# A nanobody against Thermotoga archease, swap by swap

The starting design is a nanobody (VHH) that sits across helices and strands of its target, the protein archease from Thermotoga.

Target sequence: MRKPIEHTADIAYEISGNSYEELLEEARNILLEEEGIVLDTEEKEKMYPLEETEDAFFDTVNDWILEISKGWAPWRIKREGNELKVTFRKIRKKEGTEIKALTYHLLKFERDGDVLKTKVVFDT

Starting design: QVQLVESGGGVVQPGRSLRLSCAASGFTVSTANIGWYRQAPGKQRELVARISVQFGSINYADSVKGRFTISRDNSKNTMYLQMNSLKPEDTAVYYCAAIAPDPRGIVYMHWGQGTQVTVSS

Numbering is sequential along each chain. Structures and outcomes alike are computed, not measured, so read every binding effect as a prediction.

The binder's CDR2 loop faces an acidic helical patch containing target E21, E22, E25 and E26. CDR3 packs against target V38, L39 and W75, with binder V107 hydrogen-bonded to L39 backbone to backbone. Framework Y37 hydrogen-bonds to target E33. Each candidate is compared with the incumbent, the best design so far.

## 1. I99L

I'd call I99L a predicted winner for binding the target. In CDR3, isoleucine touches only target W75, whereas leucine also reaches L32, probably because its branch lies farther from the backbone. Elsewhere, binder N33 and S52 gain hydrogen bonds and S57 loses one. The swap is kept.

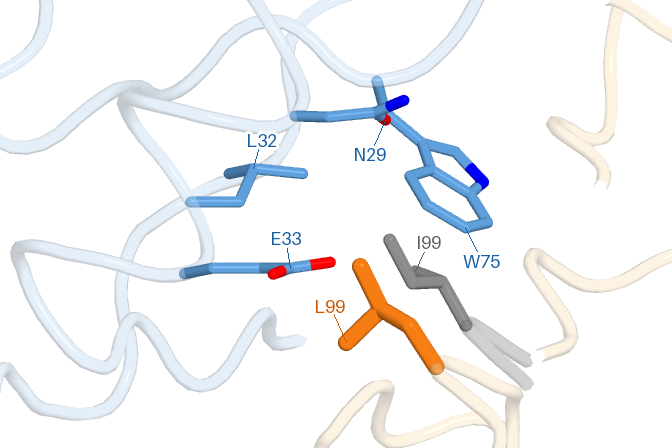
I99L beside target L32 and W75, with the old side chain gray, the new one orange and target residues blue. Each close-up shows one of several predicted models, with close polar atoms joined by dashes; the text follows the consensus of the predictions, so the two can differ.

## 2. N33T, G105D, I106T

The modeled interaction of the N33T, G105D, I106T candidate roughly keeps the incumbent's strength. In CDR3, D105 adds a salt bridge to target R89, while T106 hydrogen-bonds to target R92 but leaves D40. In CDR1, T33 loses asparagine's hydrogen bonds to target R28 and N29. Gains and losses may cancel, and the incumbent stays.

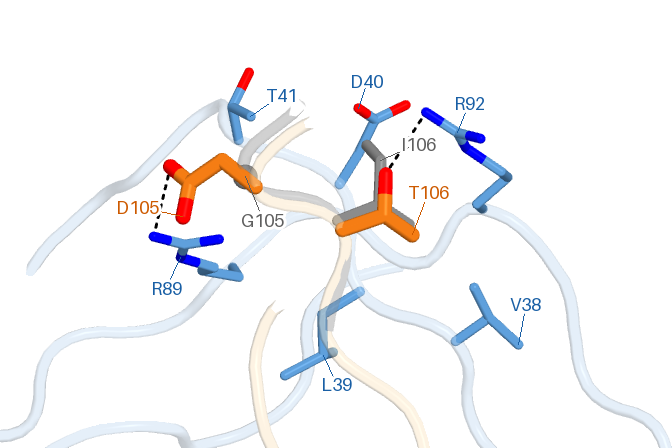
I106T and G105D near target D40, T41, R89 and R92.

## 3. S52R, Q54Y, Y108K

The predicted change in binding for S52R, Q54Y and Y108K is a large decrease. In the incumbent, S52 and Q54 hydrogen-bond around target E25, and Y108 rests on target V38. The candidate cannot be placed reliably. Crowding in CDR2 is plausible, but no single swap can be blamed.

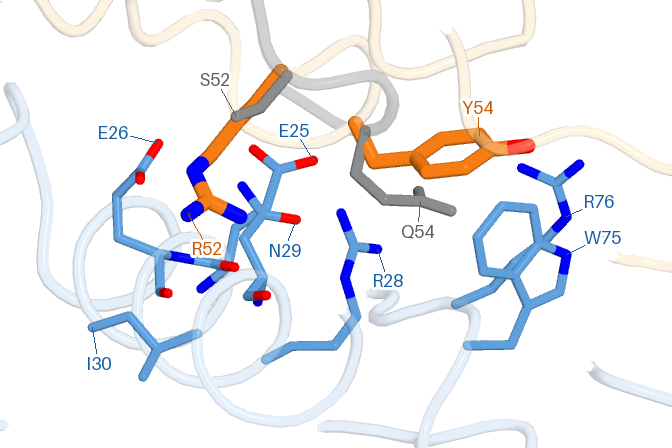
S52R and Q54Y overlaid on the incumbent's pose, near target E25, E26, N29 and R76.

## 4. Y108E

Y108E versus the incumbent: the predicted advantage goes to the candidate. Both side chains pack against target V38 from CDR3, so the contacts do not explain the gain. E108 is carried forward.

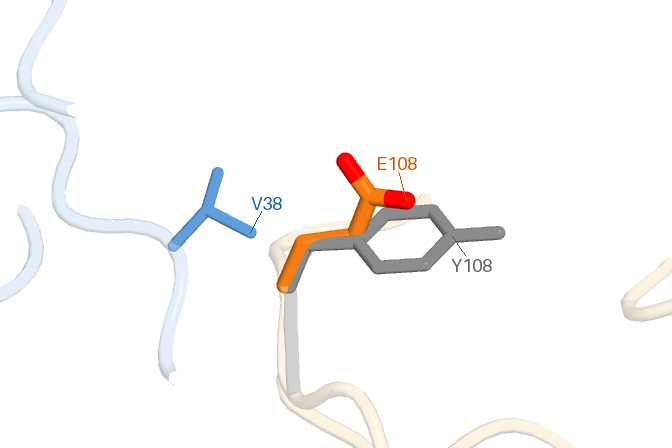
Y108E beside target V38.

## 5. Q54S, L99M, G105D

I'd call Q54S, L99M and G105D together a winner for predicted binding. In CDR2, serine gives up packing on target R76 but adds a hydrogen bond to E25. In CDR3, flexible methionine packs against target L32, L39 and W75, where the incumbent's leucine only grazes L32 and W75. Aspartate adds a salt bridge to target R89 and packing on T41. This comparison cannot divide the credit, and all three are kept.

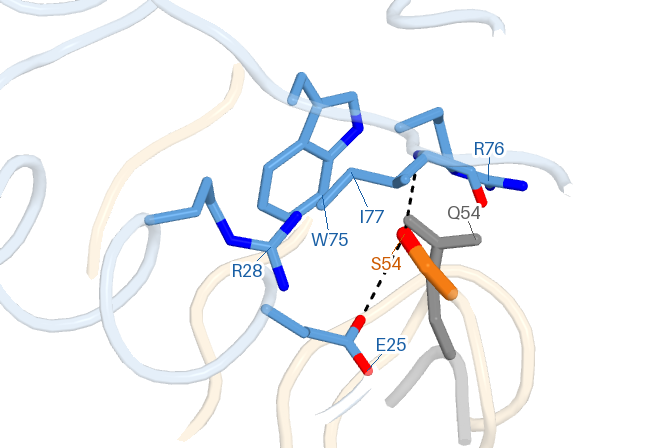
Q54S among target E25, R76 and I77.

## 6. R50Y

The R50Y candidate's modeled interaction loses strength against the incumbent. Arginine in CDR2 forms a salt bridge with target E26. Tyrosine hydrogen-bonds to target N29 instead, while binder N33 and S52 lose their bonds to that residue. New contacts elsewhere apparently cannot make up for the charge pair and these bonds.

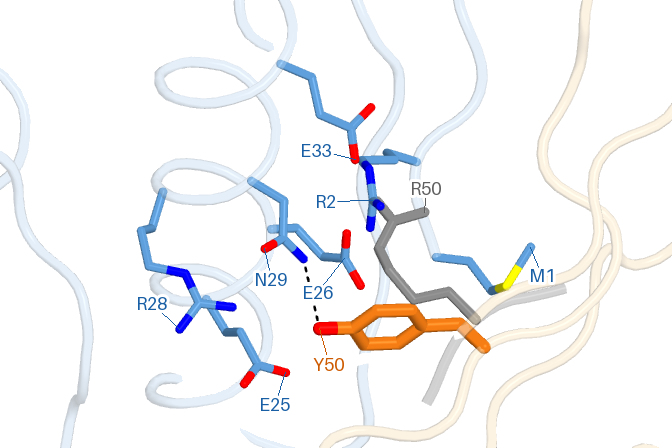
R50Y near target E26 and N29.

## 7. F55W

For F55W, the computed change in binding is a decrease. Phenylalanine in CDR2 lies against target E21, E25 and I77, with its backbone hydrogen-bonded to E25. Tryptophan picks up target E22 but loses both E25 contacts, and binder V53 loses its E25 bond too. The larger ring may shift the loop.

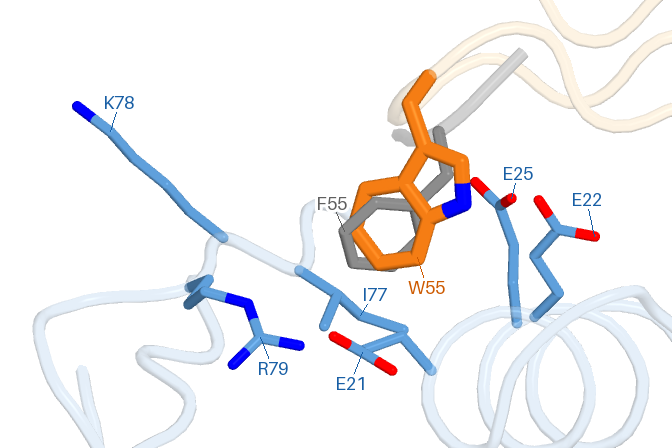
F55W among target E21, E22, E25 and I77.

## 8. T31W

T31W versus the incumbent: predicted binding favors the incumbent. Threonine in CDR1 only brushes target W75 and R76, and tryptophan only brushes W75. The added bulk buys no packing, though these sparse contacts leave the loss unexplained.

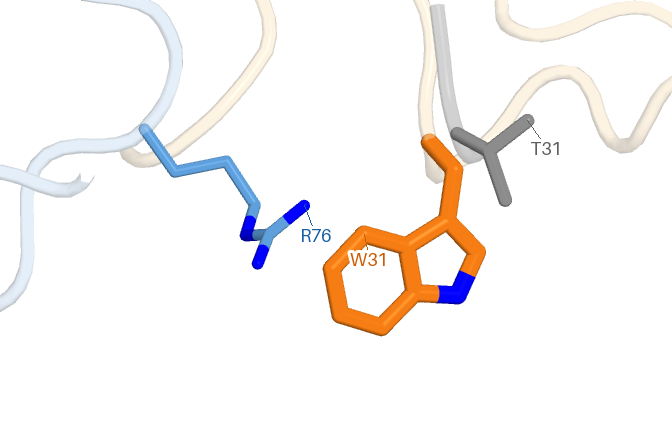
T31W near target R76.

## 9. S57P

I'd call S57P a predicted loser for binding. Serine in CDR2 touches target E22 and hydrogen-bonds to E25. Proline touches both but cannot donate a hydrogen bond, and it restricts the backbone. Either effect could account for the loss.

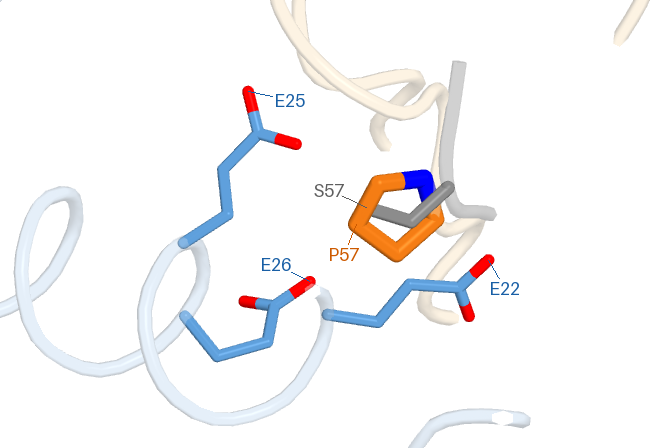
S57P beside target E22, E25 and E26.

## 10. S54R

The S54R candidate's interaction is predicted to be far weaker than the incumbent's. Serine hydrogen-bonds to both target E25 and the backbone of I77. With arginine, no dependable binding arrangement emerges. A positive charge looks attractive near glutamate, but this site probably lacks the room.

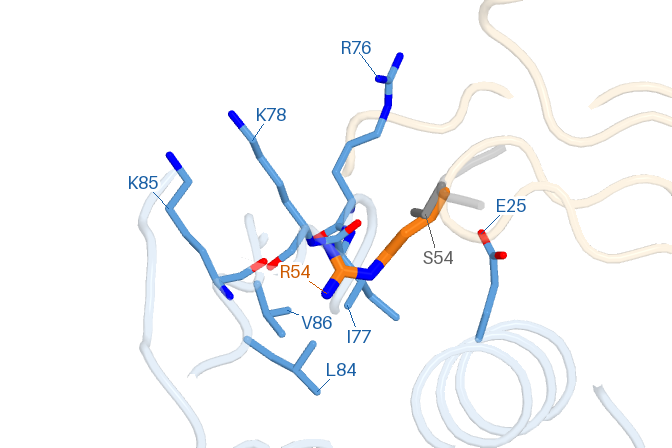
S54R overlaid on the incumbent's pose, near target E25, R76 and I77.

## 11. V53A

The expected effect of V53A on binding is a decrease. Valine in CDR2 packs against target W75 while its backbone hydrogen-bonds to target E25. Alanine keeps neither interaction. Although other binder residues gain contacts, valine's two extra methyl groups seem to help seat the loop.

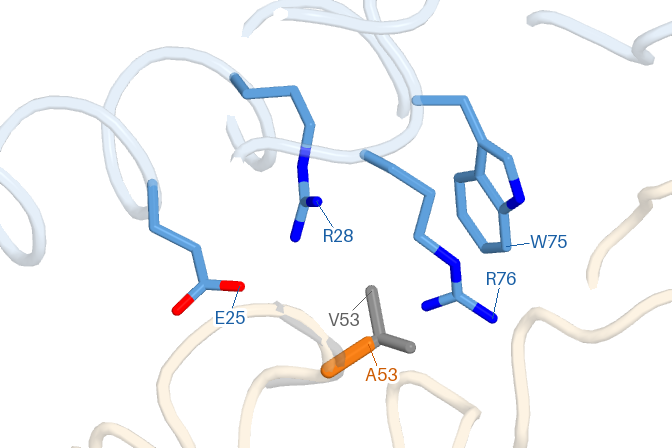
V53A near target E25, R28, W75 and R76.

## 12. V53D, A100V, V107P

V53D, A100V and V107P versus the incumbent: a large predicted advantage to the incumbent. The candidate has no trustworthy placement, so we reason from the old contacts. Aspartate would bring negative charge near target E25, and proline lacks the amide hydrogen for backbone pairing with target L39. Binder A100 has no stable target contact. Each swap's share of the loss is unknown.

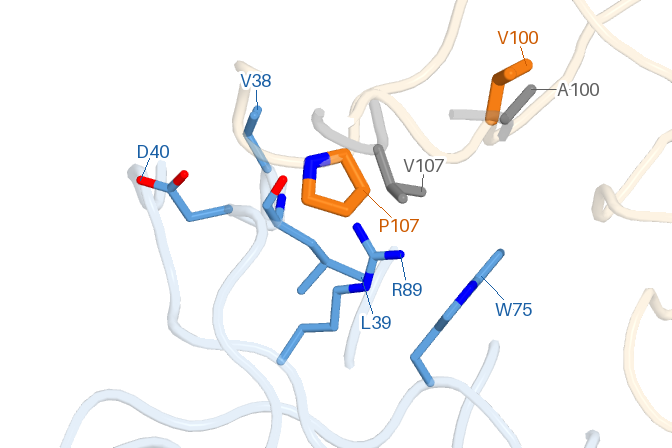
V107P and A100V overlaid on the incumbent's pose, near target V38, L39 and W75.

## 13. N33Y

I'd call N33Y a loser for modeled binding. Asparagine in CDR1 hydrogen-bonds to target N29 and touches W75. Tyrosine reaches a new partner, target E33, but gives up the N29 bond and the W75 contact. The shorter amide appears to fit better.

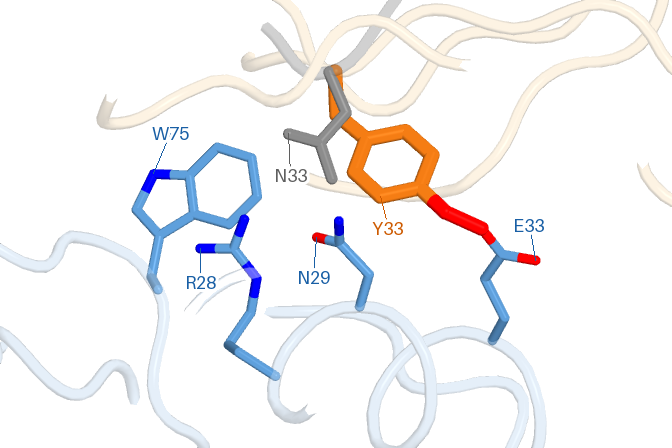
N33Y among target N29, E33 and W75.

## 14. S54Q

With S54Q, the computed interaction loses strength against the incumbent. Glutamine retains the backbone-mediated bonds to target E25 and I77 but lacks serine's side-chain bond to E25, and binder V53 and M99 each lose a packing contact. This reversal isolates one swap from candidate 5 and supports a contribution from serine.

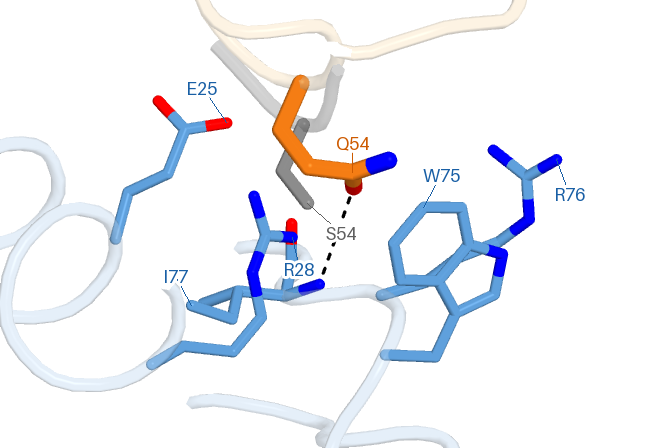
S54Q beside target E25, R76 and I77.

## 15. M99L

For M99L, the predicted change in binding is essentially none. Leucine holds target L32 and W75 while releasing L39, so that extra contact seems dispensable. Methionine therefore probably contributes little to the gain in candidate 5. The incumbent keeps M99.

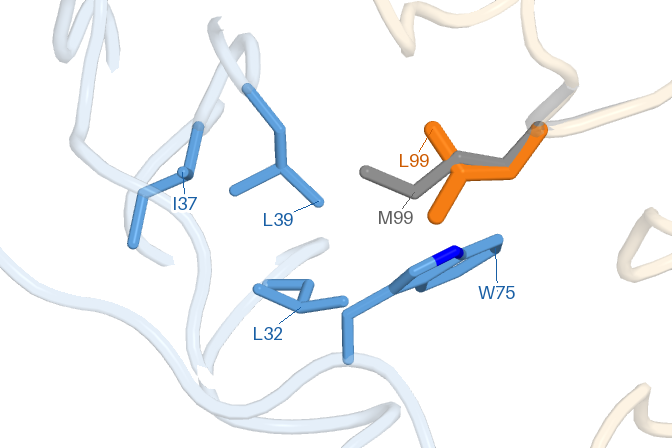
M99L among target L32, L39 and W75.

## 16. I106E

I106E versus the incumbent: the incumbent leads by a wide margin in predicted binding. Isoleucine in CDR3 packs against target D40 and R92. Glutamate forms a salt bridge with R92 but also sits close to negatively charged D40. Repulsion and lost packing likely outweigh the bridge, so check every neighbor before adding a charge.

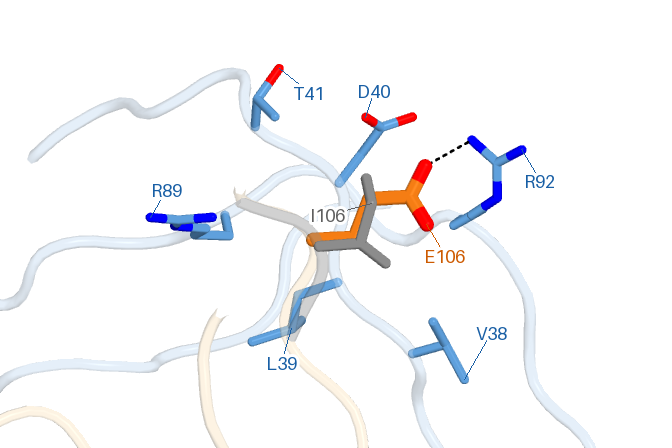
I106E near target D40 and R92.

## 17. S52D, S57R, I106N

I'd call S52D, S57R and I106N together a heavy loser for predicted binding. No convincing complex forms in the model. Both original serines contact target E25, where aspartate could be repelled and arginine could be too large. Asparagine may also weaken packing on target D40 and R92. These possibilities cannot be separated here.

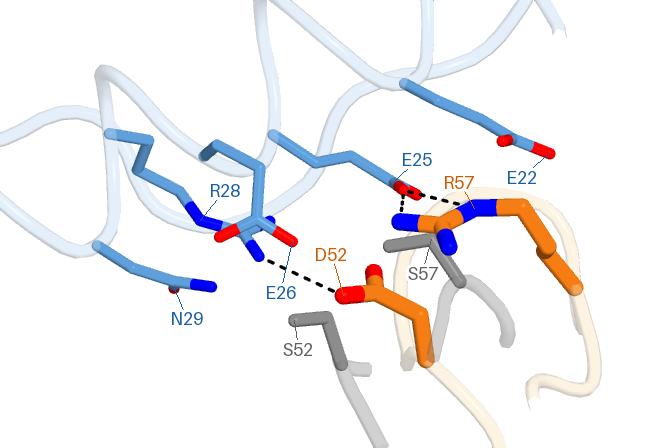
S52D and S57R near target E22, E25, E26 and N29.

## What this target wants

The best design is candidate 5, which differs from the start by Q54S, I99M, G105D and Y108E. It is predicted to bind far better than the start, with a confidently modeled interface.

Final design: QVQLVESGGGVVQPGRSLRLSCAASGFTVSTANIGWYRQAPGKQRELVARISVSFGSINYADSVKGRFTISRDNSKNTMYLQMNSLKPEDTAVYYCAAMAPDPRDIVEMHWGQGTQVTVSS

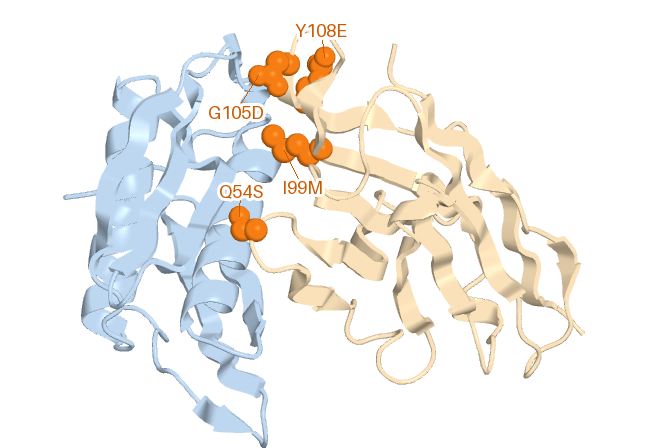
The final complex, with the target pale blue, the binder pale orange and side chains that differ from the start as orange spheres.

Around the target's acidic helix, the predictions favor compact hydrogen-bonding binder residues, notably N33, S54 and S57, with R50 supplying a salt bridge to target E26. They also favor moderate hydrophobic bulk: binder V53 against target W75, binder F55 against target I77, and methionine or leucine at 99 against target L32 and W75.

Along the rest of CDR3, they favor isoleucine over glutamate at 106 and glutamate over tyrosine at 108. The best design also pairs the backbone of V107 with target L39 and bridges D105 to target R89, though neither position is tested alone.

The predictions argue against large side chains at binder positions 31, 33 and 54, enlarging F55, trimming V53, putting proline at 57, and placing a negative charge at 106 beside target D40.